# Editing a minibinder against thioredoxin

The target is thioredoxin from Magnetococcaceae: MGYIEDITELQFENRVLDVGQPVLVKFWAEWCGNSRRMIPVLEEVAQQIHPAVQVVRMNIDHSPNLPGRFGVRGVPVFMLFDQGRIRDLRTGVMDEGEFTQWVEALIG

The starting binder is: DELEGYELHRVESVENPKTGKEYYVIINFNKKEKKVAIRYGEISDLKGKFKKKFADYSKYEELYEKVLEELLN

Backbone model:
Amino acid sequence: MGYIEDITELQFENRVLDVGQPVLVKFWAEWCGNSRRMIPVLEEVAQQIHPAVQVVRMNIDHSPNLPGRFGVRGVPVFMLFDQGRIRDLRTGVMDEGEFTQWVEALIG
Amino acid sequence: DELEGYELHRVESVENPKTGKEYYVIINFNKKEKKVAIRYGEISDLKGKFKKKFADYSKYEELYEKVLEELLN
């Protein structure tokens, strides 16, 4: 909640691409139980990697075009951007340990 | 929908060192049909159309290398 910003696809360039530090993006939907299961995990991870990595999320029902361009059809999907480049992605659920290890390996 | 049945596998950023242009390469798999879709285009063109190529799984690496050759040359 406090460390995760909700963004729309109209904000993607400013909040994800034109940012001088890594940005972790969650694509999610309210109808998806796995997306909701990841809420507390992402909140904990976001707090742990703050302020080195910014965390945002995009609701694919409210912003359908950009997720579709990236081929996001199922959720949750997590993408790590660094200076406008994608470092890696993960689909589906992860526990806090797996998630933290994944992010830390990428920002290293 | 030509991507029906396809799930996102990978998104990459690729830079052409000669021009400095950067590209997204987006890889979706259709696990039921054992096919791959590779879509790619310039990072700056998020609202434009990415190019698309499809292949069987057995041709994935060959297709991927051809896409990289196109982007890096």

Every structure and binding outcome here is a computed prediction, with no experimental measurement behind it.

## The strands and the surface around target Phe70

With alanine in place of Val11, in the binder's first strand, would the mutant lose grip on the target? No, its predicted grip tightens. Valine lies against the target's Phe70, Ile86 and Leu89, whereas alanine reaches only Ile86. Elsewhere some contacts lapse, but binder Leu8 gains target Val77 and binder Leu46 gains target Phe70, so a smaller side chain may let its neighbours settle better. This mutant becomes the parent sequence for the next edit.

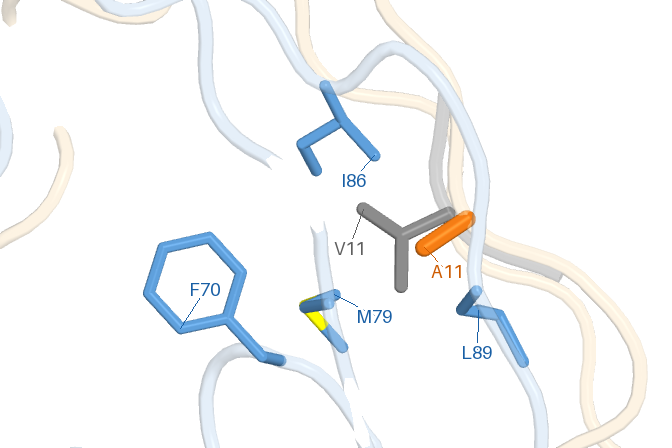
Alanine (orange) in place of Val11 (gray), with target Phe70, Met79, Ile86 and Leu89 (blue). Only one of the repeated predictions is pictured each time, with dashes for its possible hydrogen bonds; the text goes by what most predictions agree on, which may be fewer bonds.

What verdict would you give serine in place of Arg39, in the third strand? Neutral: predicted binding is about flat. Arginine rests against target Arg69 and hydrogen-bonds to the backbone of target Gly68 and Arg69, while short serine makes no lasting contact. Gains elsewhere, including a backbone hydrogen bond from binder Gly48 to target Arg69, may compensate. Arg39 stays.

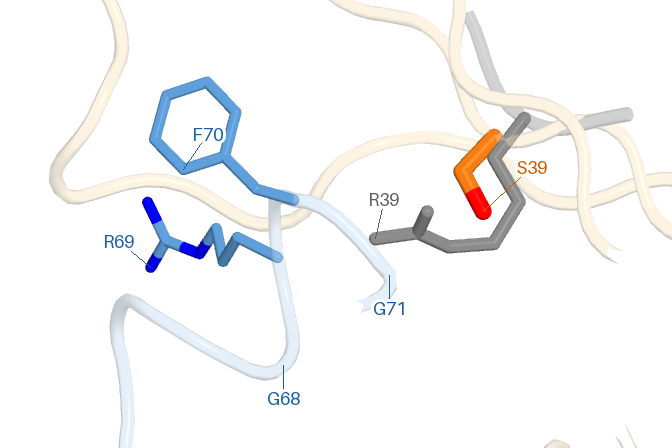
Serine in place of Arg39, with target Gly68, Arg69, Phe70 and Gly71.

What is your call on glutamate in place of Tyr24, in the second strand: keep, cut or indifferent? Cut: predicted binding worsens sharply. Tyrosine covers the target's Phe70 and Ile86 and hydrogen-bonds to the backbone of its Gly84. The mutant cannot be placed reliably on the target, so its contacts are unknown, but a charged group is probably a poor substitute for a ring on this greasy patch.

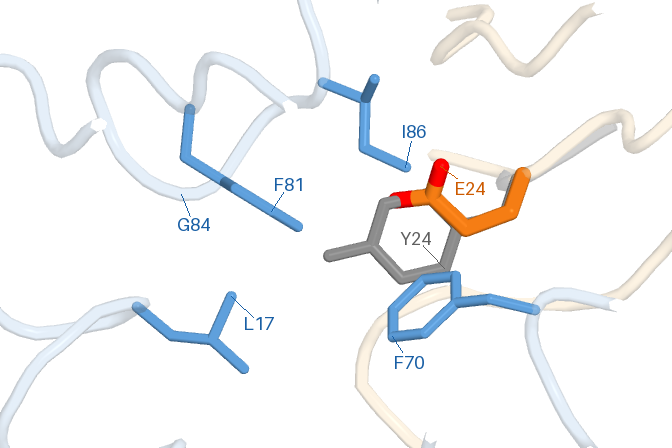
Glutamate in place of Tyr24, with target Phe70, Phe81, Gly84 and Ile86.

## The loop by target Arg69 and the neighbouring strands

Would tryptophan in place of Phe50, in a binder loop, be preferred over the parent sequence? Yes, it is predicted to bind better. Phenylalanine only grazes target Arg69, whereas tryptophan lies against it, and a broad, electron-rich ring is a good partner for arginine's flat, positive tip. Binder Asp45 and Gly48 also gain backbone hydrogen bonds to that arginine, and binder Tyr24 reaches target Phe81. Trp50 joins Ala11 in the parent sequence.

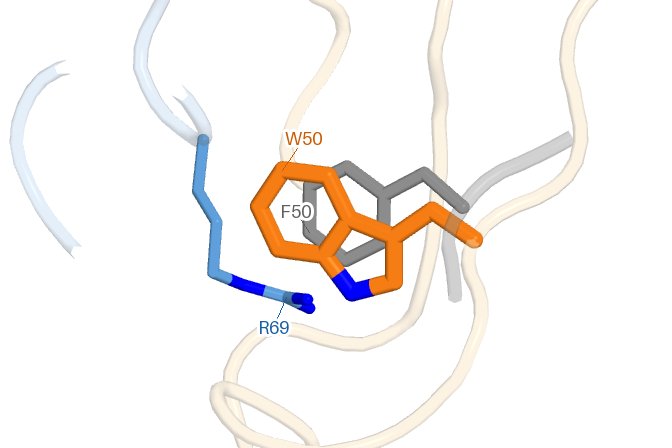
Tryptophan in place of Phe50, with target Arg69.

Would isoleucine in place of Ala11, back in the first strand, loosen the binder's grip? Yes, the predicted grip is much looser. Alanine touches only target Ile86, while isoleucine adds target Phe70, Met79 and Leu89. Yet binder Glu22 no longer nestles against target Arg85, nor binder Arg39 against target Arg69, though new polar contacts form elsewhere. Since valine also trails alanine, branched bulk here probably disturbs the surrounding fit. Ala11 stays.

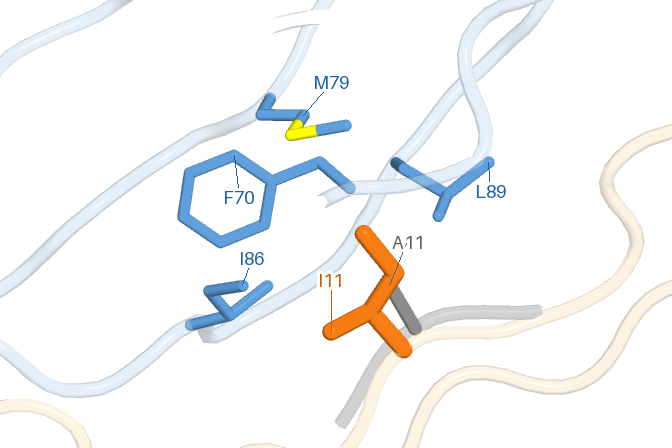
Isoleucine in place of Ala11, with target Phe70, Met79, Ile86 and Leu89.

How would you judge isoleucine in place of the loop residue Leu46? Neutral: binding is computed to be much the same. The side chain trades target Phe12 for target Glu13, and the backbone hydrogen bond to target Arg69 survives. That bond needs no particular side chain, which may be why a similar hydrophobic residue serves. Leu46 is retained.

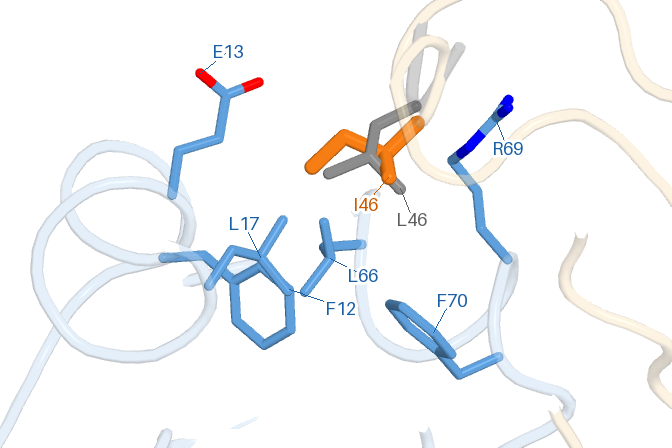
Isoleucine in place of Leu46, with target Phe12, Glu13, Leu66 and Arg69.

Would you keep, cut or shrug at valine in place of Tyr24? Cut: predicted binding worsens. Valine still meets target Phe70 and Ile86, but it falls short of Phe81 and has no hydroxyl to offer the backbone of Gly84. Binder Arg39 also loses its hydrogen bond to target Arg69. A few new contacts elsewhere apparently cannot replace tyrosine's reach and polar tip.

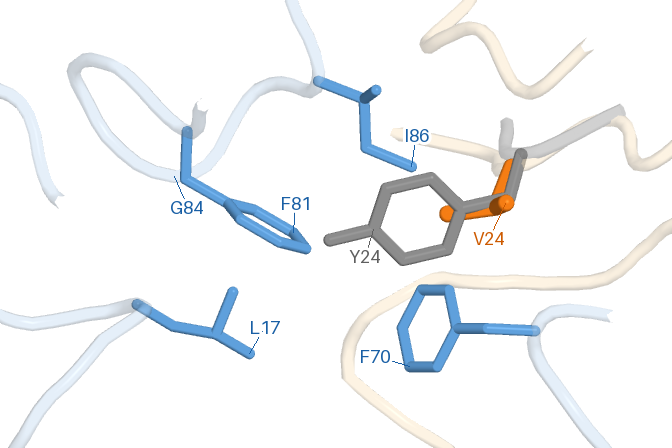
Valine in place of Tyr24, with target Phe70, Phe81, Gly84 and Ile86.

## The central patch and its flanking loop

Would alanine in place of the loop residue Ile43 engage the target better than the parent sequence? No, neither is predicted to bind appreciably better. Isoleucine just brushes target Gly84 and Arg85, and alanine makes no persistent contact. There seems to be little to lose by trimming it, and the parent sequence is unchanged.

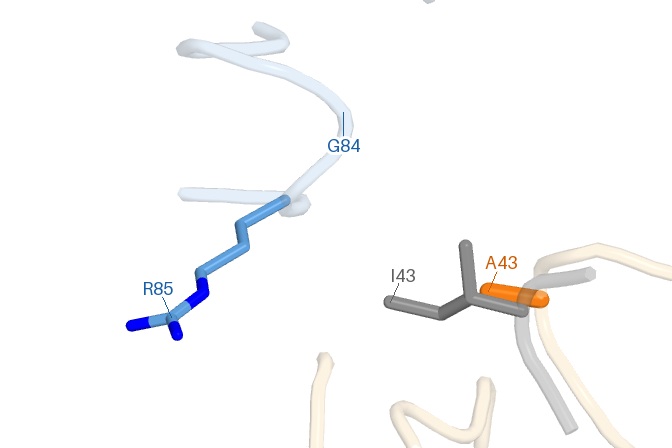
Alanine in place of Ile43, with target Gly84 and Arg85.

Would the binder lose grip with leucine in place of Ile26, in the second strand? Yes, its predicted grip loosens greatly. Both side chains sit against target Phe70, and binder Ala11 even gains target Leu89, so the contacts do not explain the drop. Isoleucine branches next to the backbone, a shape that suits strands, and that may matter here. Ile26 stays.

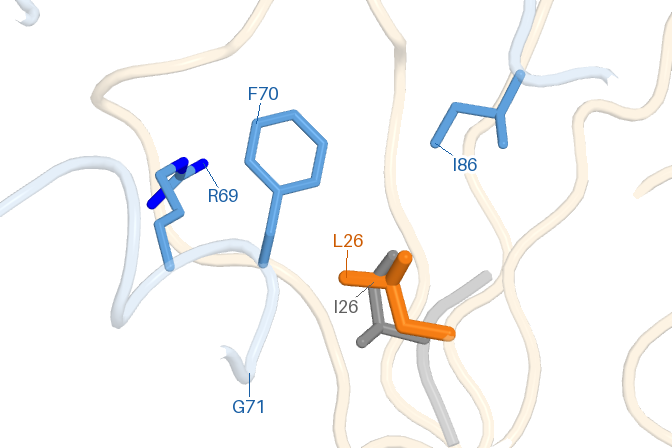
Leucine in place of Ile26, with target Arg69, Phe70, Gly71 and Ile86.

What is the verdict on leucine in place of Tyr24? Strongly unfavourable: predicted binding goes far down. Like valine, leucine keeps target Phe70 and Ile86 but gives up Phe81 and the hydrogen bond to Gly84. The contacts do not show why its penalty is larger. Still, all three replacements lack a ring and a hydroxyl, which suggests that greasiness alone is not enough.

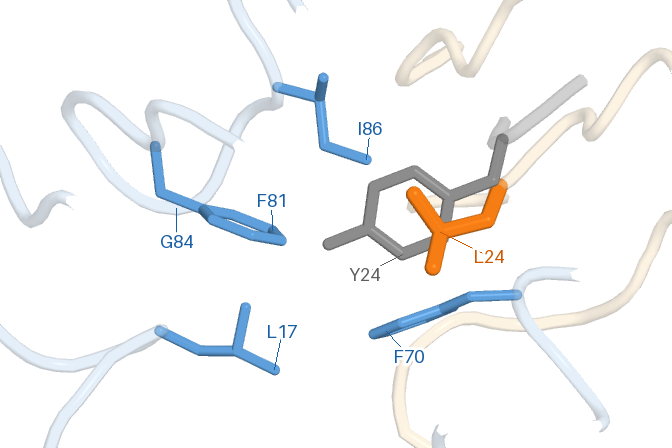
Leucine in place of Tyr24, with target Phe70, Phe81, Gly84 and Ile86.

## Along the binder's loop

What call would you make on tyrosine in place of Asp45? Cut: binding is expected to worsen. Either residue hydrogen-bonds to target Arg69 through its own backbone, so the contacts offer no clear cause. Aspartate may support the loop's shape, or its negative charge may suit the neighbourhood of an arginine. Asp45 remains.

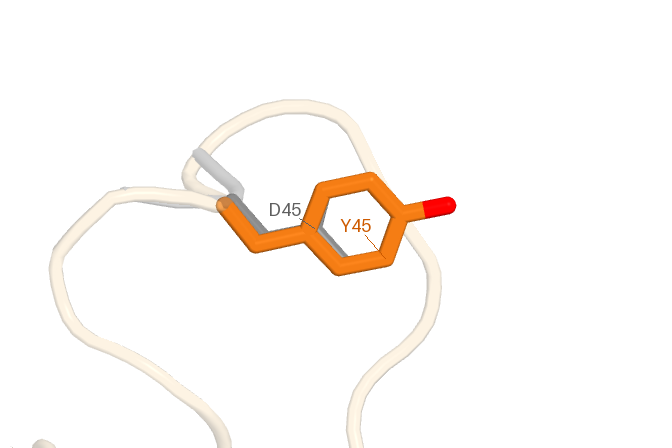
Tyrosine in place of Asp45, with no target residue near enough to be drawn.

Would arginine in place of Ile43 be preferred for engaging the target? Yes, the mutant is modelled to bind better. Where isoleucine merely skims target Gly84 and Arg85, arginine settles against Gly84 and hydrogen-bonds to the backbone of Gln83. Alanine made little difference here, so the benefit probably comes from a long side chain carrying a donor to this target loop. Arg43 enters the parent sequence.

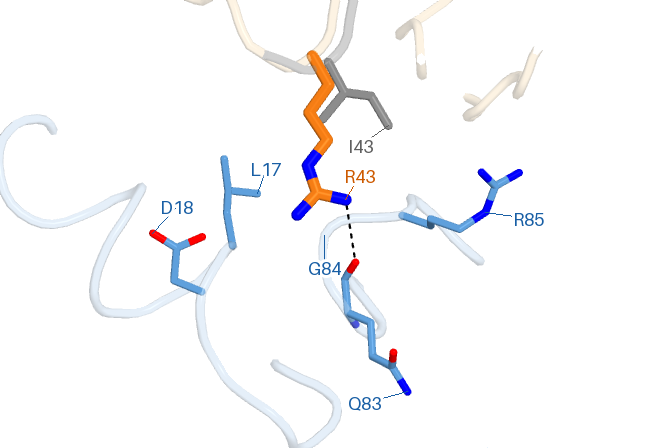
Arginine in place of Ile43, with target Gln83, Gly84 and Arg85.

Would valine in place of Gly48 cost the binder some grip? Yes, the predicted grip loosens. The backbone hydrogen bond from this position to target Arg69 persists, but binder Arg39 loses its bond to that residue's backbone and binder Leu46 leaves target Phe12. Glycine allows backbone angles that valine resists, so the loop may be pushed out of shape. Gly48 stays.

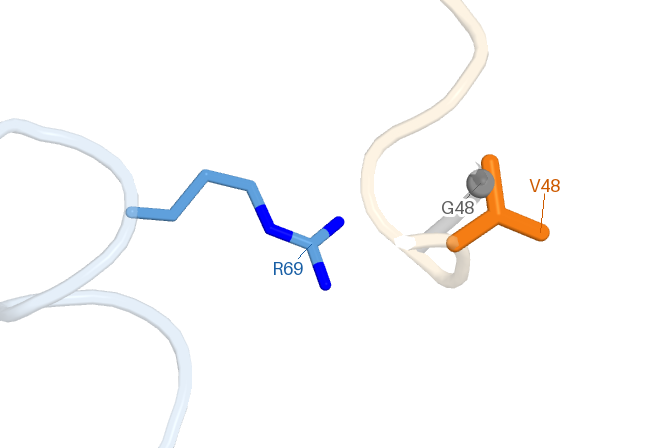
Valine in place of Gly48, with target Arg69.

## The edges near target Arg85 and Arg69

What verdict does tyrosine in place of Glu15, in the first strand, deserve? Neutral: predicted binding hardly moves. Glutamate forms a salt bridge with target Arg85, which tyrosine only brushes. The bridge seems dispensable, perhaps because binder Glu22 also pairs with that arginine. Glu15 is left alone.

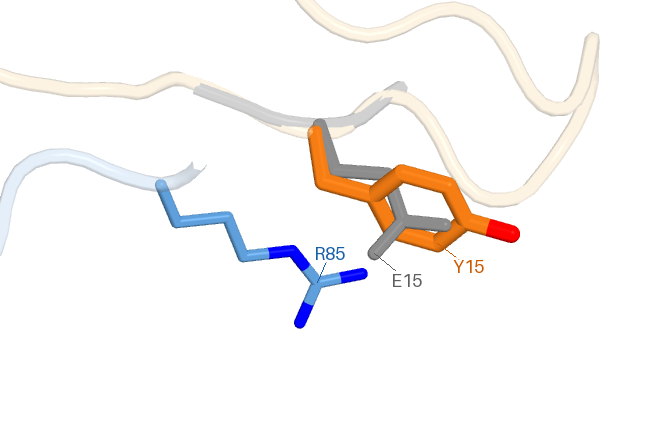
Tyrosine in place of Glu15, with target Arg85.

Is methionine in place of Glu12, on the same strand, one to keep, cut or be indifferent to? Indifferent: computed binding is roughly flat. Both residues make only glancing contact with target Ile86, so a more hydrophobic side chain probably finds little to bury. Glu12 stays.

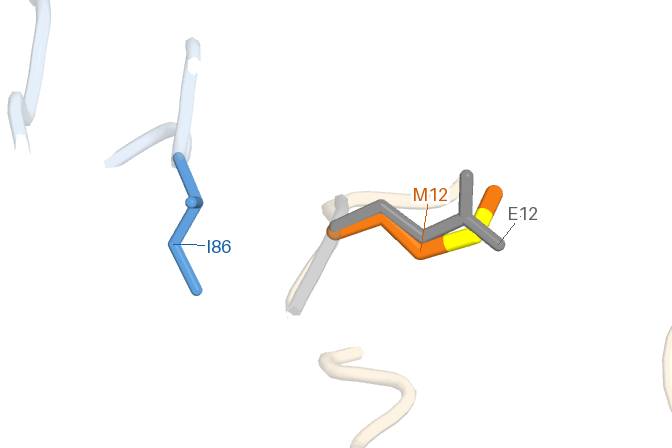
Methionine in place of Glu12, with target Ile86.

Would asparagine in place of Trp50 be chosen over the parent sequence? No, the parent sequence is predicted to bind far better. Asparagine hydrogen-bonds to target Arg69, including its backbone, but gives up the ring that lay against it. Binder Arg39 also loses hold of Arg69, and binder Leu46 trades target Phe12 for Leu17. With phenylalanine also behind tryptophan, broad aromatic cover seems worth more here than added hydrogen bonds.

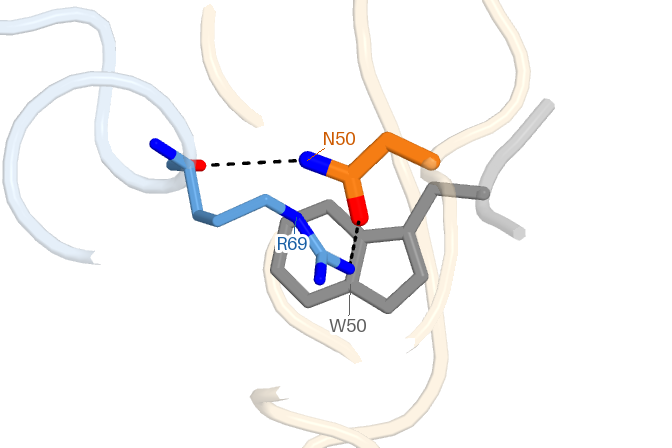
Asparagine in place of Trp50, with target Arg69.

## What this thioredoxin wants from a binder

The best design carries Ala11, Arg43 and Trp50, and is predicted to bind far better than the starting binder, with a confidently modelled interface.

Its sequence is: DELEGYELHRAESVENPKTGKEYYVIINFNKKEKKVAIRYGERSDLKGKWKKKFADYSKYEELYEKVLEELLN

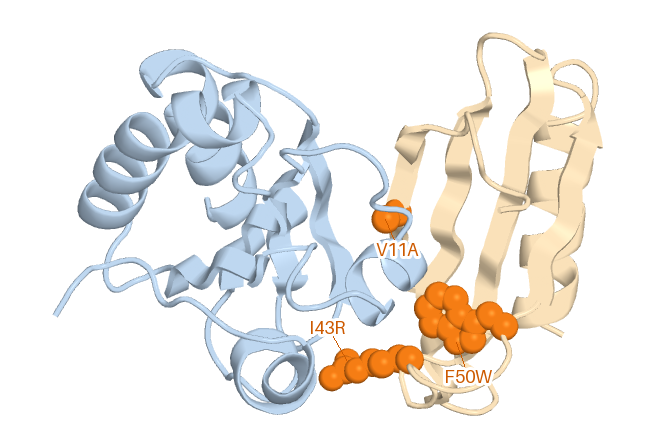
The whole final complex, with the target pale blue, the binder pale orange and the side chains that differ from the start as orange spheres.

On the hydrophobic patch around target Phe70 and Ile86, the predictions favour exact shape over bulk. The binder does best with small alanine at 11, isoleucine at 26, and tyrosine at 24, which spans the patch and hydrogen-bonds to target Gly84. Beside it, a long hydrogen-bond donor, arginine at 43, reaches the backbone of target Gln83.

Around target Arg69, they favour tryptophan's broad ring at binder position 50 and a loop that keeps Asp45 and Gly48 and offers backbone hydrogen bonds. Binder positions 12, 15, 39 and 46 each tolerate the one replacement tried.

The predictions argue against branched bulk at binder position 11, glutamate or aliphatic residues at 24, leucine at 26, tyrosine at 45, valine at 48 and a small polar residue at 50. Added contacts at one position are favoured only when the surrounding fit survives.